Side-chain replacements in a nanobody against a GntR family regulator

The surface covered by this nanobody was a long loop and the helices on either side of it, on a GntR family transcriptional regulator from Eubacteriales. It mixed charged side chains with prolines and aromatic rings.

Target sequence: MAFEEGVSIYLQVARMVEDDILAGRLGAEDPVPSTNAFARHFNINPATVAKGFALLVDEGIIYKRRGLGMFVTPQGREIVRGKRRRTFFETRIPALCAEARALGVEPAQFAAAVRNCMEQNGGEKI

Starting nanobody: QVQLVESGGGLVQAGGSLRLSCAASGSIFSGRYMGWYRQAPGKQRELVAAIYSLGIIDYADSVKGRFTLSRDNAKNTVYLQMNSLKPEDTAVYYCNVTNGEEYWGQGTQVTVSS

Every structure below, like every gain, loss or tie, was a computational estimate and not a measurement. Residues are numbered sequentially along each chain, with no antibody numbering scheme. Each round altered the incumbent, meaning the best design so far, and the replacements always refer to the binder.

1. Against the target, the T98->R form was predicted to perform better than the starting design. In CDR3, threonine had hydrogen-bonded to target D30. Arginine lay against D30 and P31 and reached the backbone of target E29, although binder R32 lost its salt bridge to D30. A long, positive side chain plausibly suited this acidic stretch, and the variant became the incumbent.

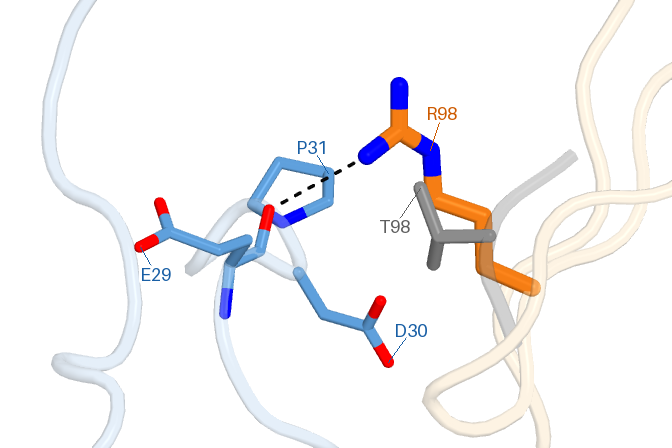
T98->R beside target E29, D30 and P31, with the old side chain in gray, the new one in orange and target residues in blue. Only one of the repeated predictions is pictured each time, with dashes for its possible hydrogen bonds; the text goes by what most predictions agree on, which may be fewer bonds.

2. With F29->L in CDR1, predicted binding was about unchanged. Neither residue made lasting contact with the target. Binder L54 settled against target D20 and F38 without evident benefit, and the incumbent stayed.

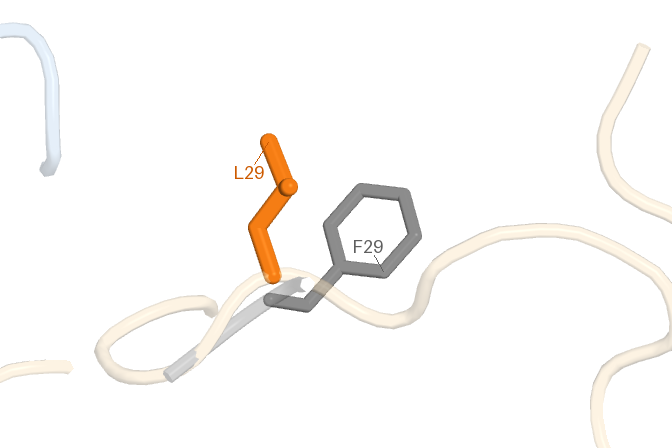
F29->L, with no target residue near enough to be drawn.

3. For the S53->A variant, the computed strength of binding shrank. This CDR2 serine had hydrogen-bonded to target D20 and rested against target R25. Alanine kept the R25 contact but had no hydroxyl to offer D20, which probably explained the loss. Serine was retained.

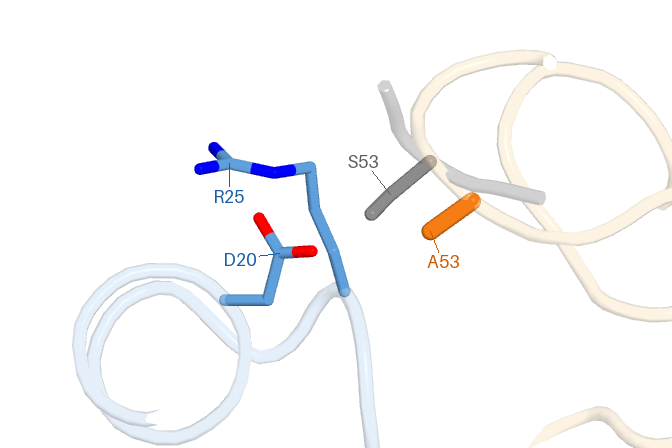
S53->A with target D20 and R25.

4. Modelled engagement of the target by the R98->E variant waned sharply, and it was discarded. Arginine had lain along target E29, D30 and P31, whereas the glutamate variant had no reliable bound arrangement. Repulsion from the two acidic residues was a likely cause.

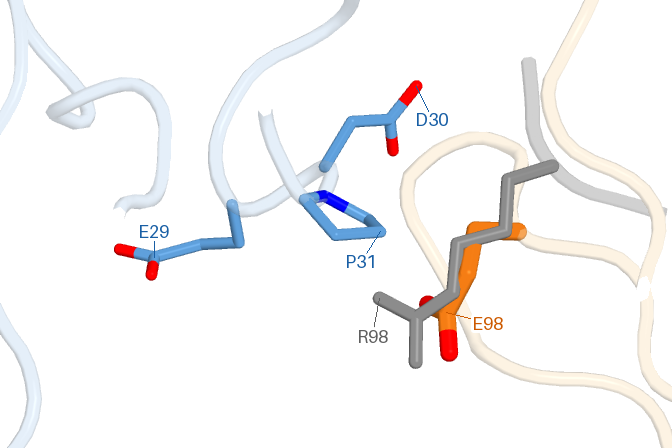
R98->E with target E29, D30 and P31.

5. The Y52->I mutant looked like a large step backward in the prediction. The CDR2 tyrosine had covered target P31, V32 and P33; with isoleucine, the binder could not be placed with confidence. Aromatic rings stack well against prolines, and hydrophobicity alone was apparently no substitute. Tyrosine stayed.

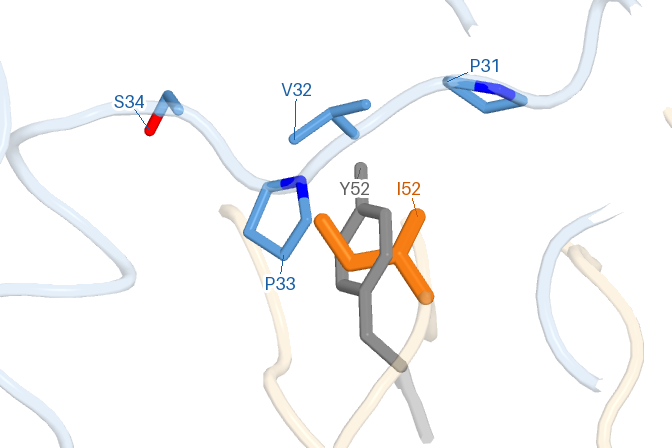
Y52->I with target P31, V32, P33 and S34.

6. The form carrying both Y52->R and R98->K was predicted to perform far worse than the incumbent. It gave up the ring on target P31 to P33 and the arginine that reached E29, and no trustworthy complex emerged. The pair was dropped, and the damage could not be apportioned between the two.

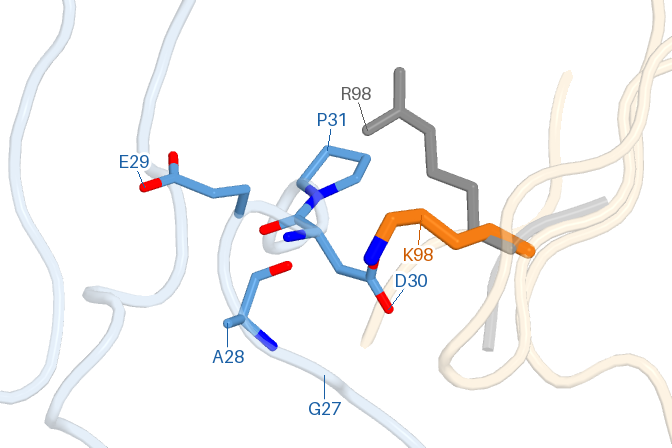
R98->K laid onto the earlier design's pose, with target G27, A28, E29, D30 and P31.

7. With G55->P, computed binding deteriorated, so glycine was kept. Both residues merely grazed target H41, and the contacts did not explain the loss. Proline restricts the backbone and may have strained this part of CDR2.

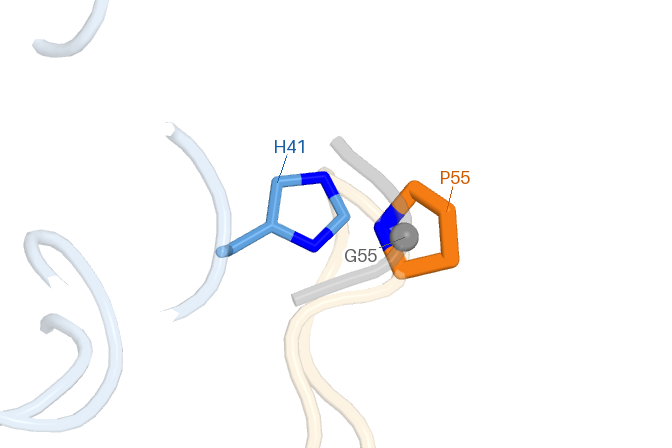
G55->P beside target H41.

8. For the N99->L variant, the predicted strength of binding held roughly steady. The CDR3 asparagine had only brushed target D30, and leucine found no stable partner. Extra hydrophobic surface seemed to earn nothing here, and the incumbent stood.

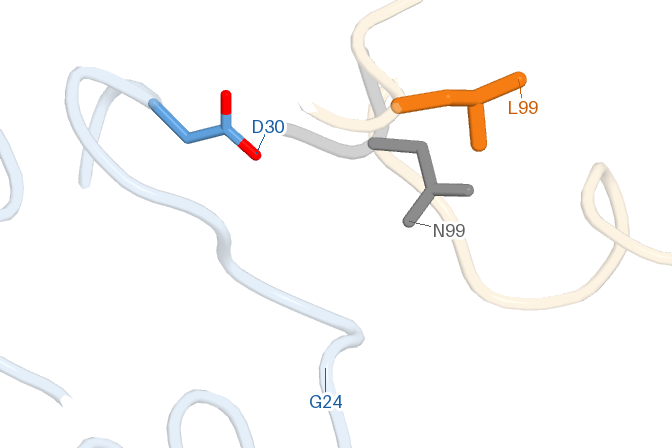
N99->L with target G24 and D30.

9. Predicted engagement by the R98->I variant weakened. Isoleucine still lay against target D30 and P31 but could not hydrogen-bond to the E29 backbone, and the return of binder R32's salt bridge to D30 did not compensate. Arginine was kept, its polar, charged tip evidently adding something beyond bulk.

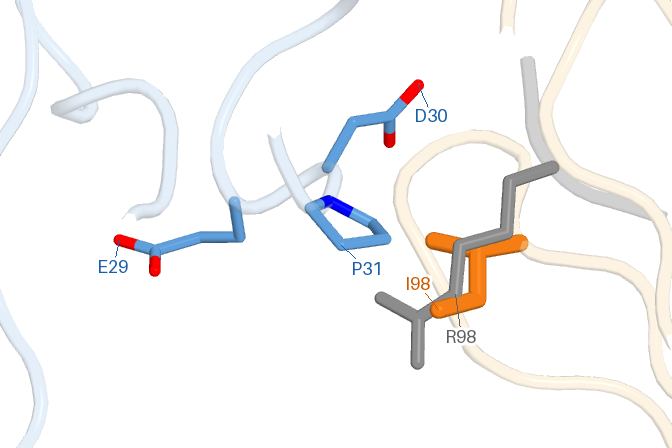
R98->I with target E29, D30 and P31.

10. In the model, the Y52->D mutant looked like a major setback and was set aside. No dependable complex was found once a short, charged side chain replaced the ring over target P31, V32 and P33. That largely nonpolar patch would offer little to repay stripping water from a carboxylate.

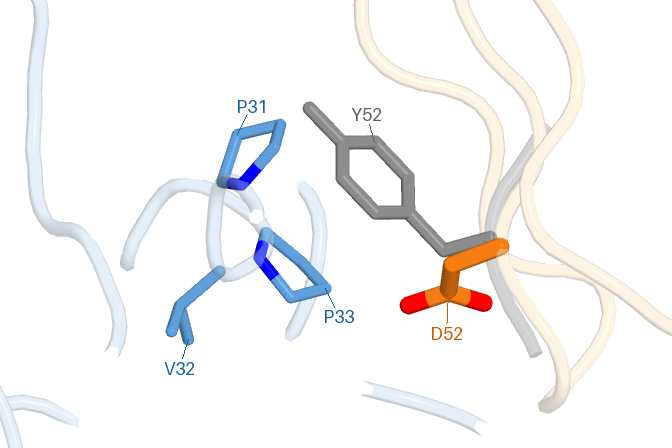
Y52->D with target P31, V32 and P33.

11. Against the target, the S53->E form was computed to perform far worse than the incumbent. Serine had fitted beside target R25 while bonding to D20, but the glutamate variant could not be positioned convincingly. Crowding and repulsion from D20 may have outweighed any attraction to R25. Serine remained.

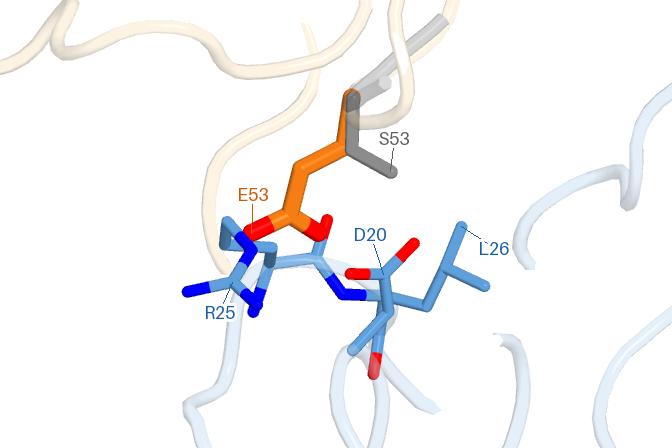
S53->E laid onto the earlier design's pose, with target D20, R25 and L26.

12. With E102->S in CDR3, predicted binding improved greatly, giving a new incumbent. Neither residue touched the target steadily, yet the interface shifted. Binder Y33 and Y52 gained contact with target L26, and framework L47 met target P31. Binder K64 was no longer close to the like-charged target R40, while R98 stopped resting on D30 and P31. Removing a negative charge may have eased the approach to the acidic loop, but the contacts did not reveal how the effect arose.

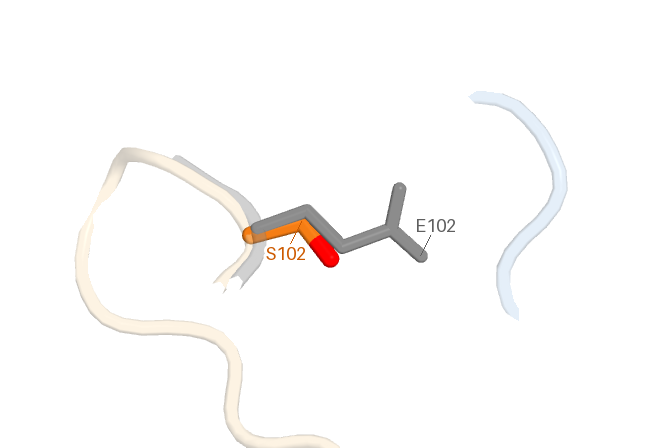
E102->S, with the old binder laid onto the new pose and no target residue near enough to be drawn.

13. For the variant combining I28->T in CDR1 and N99->D in CDR3, the computed strength of binding grew, and both were carried forward. Neither position had a steady target contact before or after. Binder L54 gained contact with target M16, and S53 lost its hydrogen bond to target D20. The effect seemed indirect and could not be credited to either replacement alone. Since an acid had been added, negative charge was evidently not harmful everywhere in CDR3.

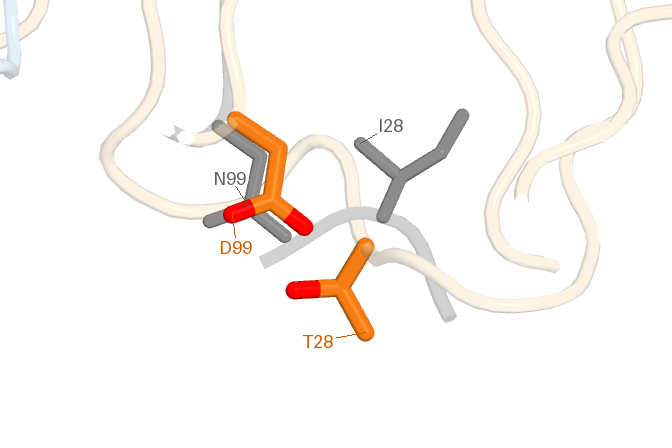
I28->T and N99->D, with no target residue near enough to be drawn.

14. Modelled engagement by the S53->A variant, now made in the newer incumbent, persisted about unchanged. By this stage serine was hydrogen-bonding to target R25 instead of D20, and alanine lost that bond while still resting against R25. The contrast with round 3 suggested that the hydroxyl's worth depended on its partner and surroundings. The incumbent was left as it was.

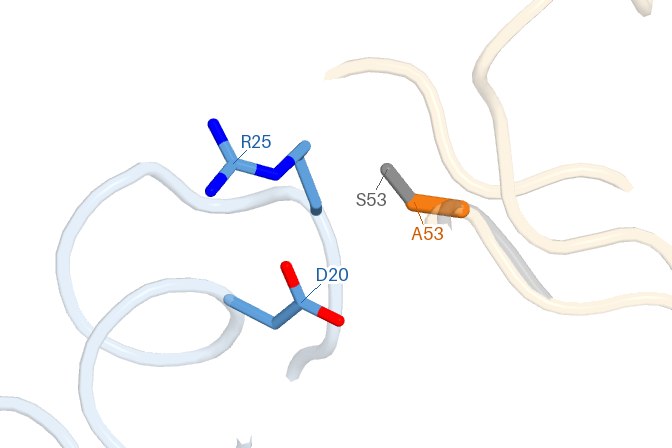
S53->A with target D20 and R25.

15. The double mutant with I56->A and R98->K looked like a large step backward in the prediction. In CDR2, isoleucine had nestled among target P33, A37, F38, H41 and F42, and alanine no longer reached either phenylalanine. Arginine had by now come to lie on target G27, bonding to the A28 backbone and forming a salt bridge with D30; lysine only leaned on D30 and P31. Binder Y33 and L47 also lost contacts. Either replacement could have been responsible, and neither was kept.

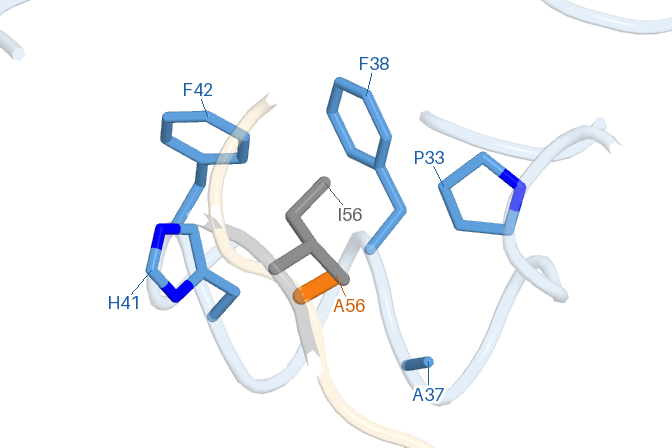
I56->A with target P33, A37, F38, H41 and F42.

16. The form with Y33->K and S53->A was predicted to perform on a par with the incumbent, which stayed. In CDR1, lysine touched the same target residues as tyrosine had, L26, D30 and P31, presumably helped by its long aliphatic stem. Alanine again gave up the hydrogen bond to R25, and binder G100 gained a backbone-to-backbone bond with target G24. As S53->A alone had been neutral, position 33 seemed not to require a ring.

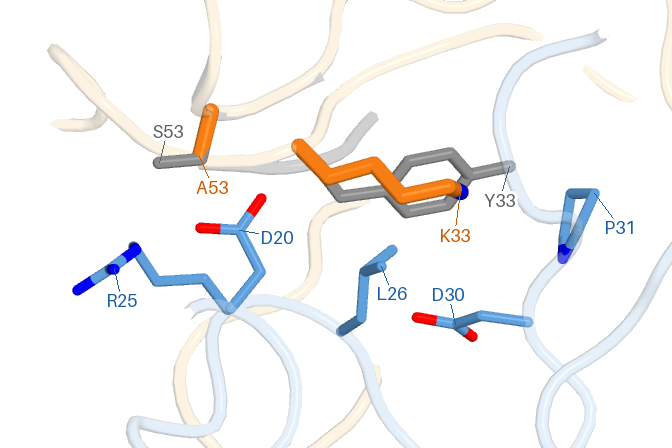
Y33->K and S53->A with target D20, R25, L26, D30 and P31.

17. With Y52->K, computed binding deteriorated severely. Tyrosine had spanned target L26, P31, V32 and P33 and hydrogen-bonded to the P31 backbone. Lysine touched the prolines and bonded to the V32 backbone, but no longer packed against L26 or V32. Binder Y33 and L47 lost contacts too, and K64 was again near target R40. A flexible chain apparently could not replace the broad ring, which was retained.

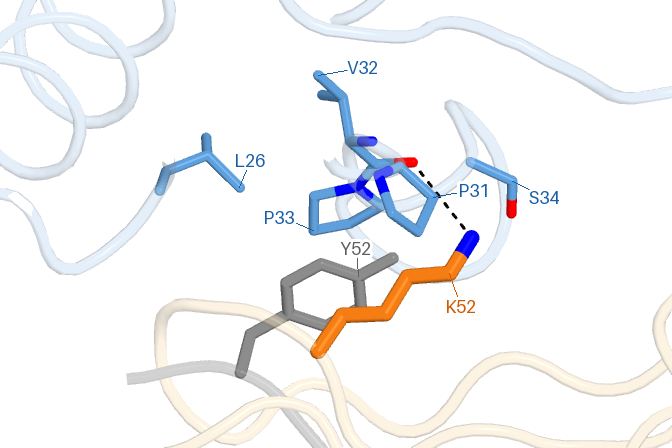
Y52->K with target L26, P31, V32, P33 and S34.

18. For the variant with F29->L and S53->A, the predicted strength of binding stayed much the same. Position 29 remained out of steady contact, alanine rested on target R25 without serine's hydrogen bond, and binder Y33 slipped off target D30. The tie agreed with rounds 2 and 14, and neither replacement was adopted.

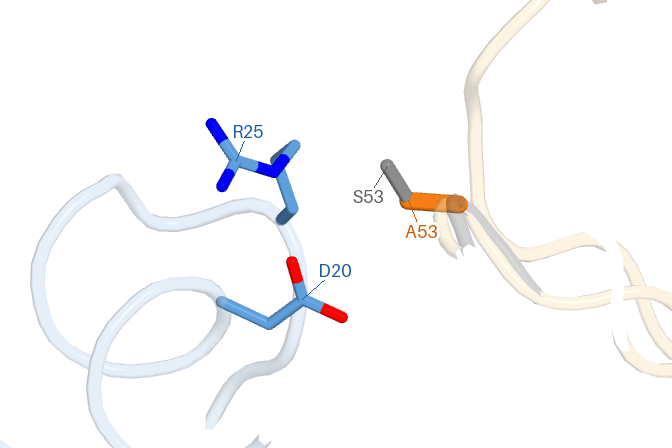
S53->A with target D20 and R25.

19. Predicted engagement by the D58->Y variant fell steeply, and it was rejected. The CDR2 aspartate had hydrogen-bonded to both the backbone and side chain of target S34 while touching A37. Tyrosine lay on P31 instead, and binder Y33 and Y52 lost some of their loop contacts. A new salt bridge between binder D99 and target R25 did not rescue it. The bulky ring probably both removed a polar anchor and disturbed its neighbors.

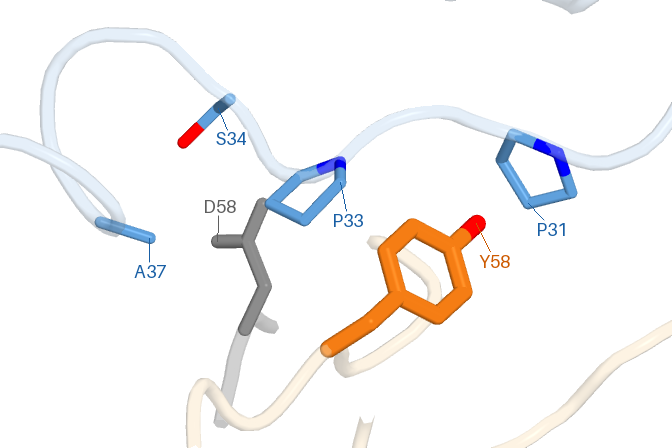
D58->Y with target P31, P33, S34 and A37.

The best design overall was the incumbent from round 13, carrying I28->T, T98->R, N99->D and E102->S. It was predicted to bind far better than the starting nanobody, with a confidently modelled interface.

Final sequence: QVQLVESGGGLVQAGGSLRLSCAASGSTFSGRYMGWYRQAPGKQRELVAAIYSLGIIDYADSVKGRFTLSRDNAKNTVYLQMNSLKPEDTAVYYCNVRDGESYWGQGTQVTVSS

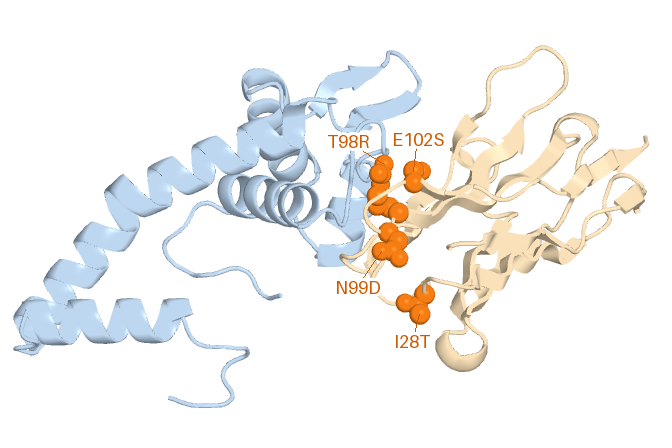
The whole final complex, with the target in pale blue, the binder in pale orange and the side chains that differ from the start as orange spheres.

The predictions favored an interface carried mainly by CDR2 and one CDR3 arginine. At binder position 52 they favored tyrosine, spread over target L26 and P31 to P33; isoleucine, aspartate and lysine were each very costly. At 58 they favored the compact aspartate, bonded to target S34, over a bulky ring. At 98 they favored arginine, which could pair with target D30 and also bond to the loop backbone, over threonine, isoleucine and especially glutamate. Binder I56 filled the largely hydrophobic patch around target F38 and F42, with L54 nearby on M16, though neither was tested alone.

Around that core, the models favored a small residue at 53 and glycine over proline at 55, while positions 29 and 33 tolerated the alternatives tried. They also favored serine over glutamate at 102, and T28 together with D99, although none of these steadily touched the target. The changes to avoid, on these predictions, were losing the ring at 52, putting a large aromatic at 58, and placing an acid at 53 or 98, where it would face the target's own acidic residues.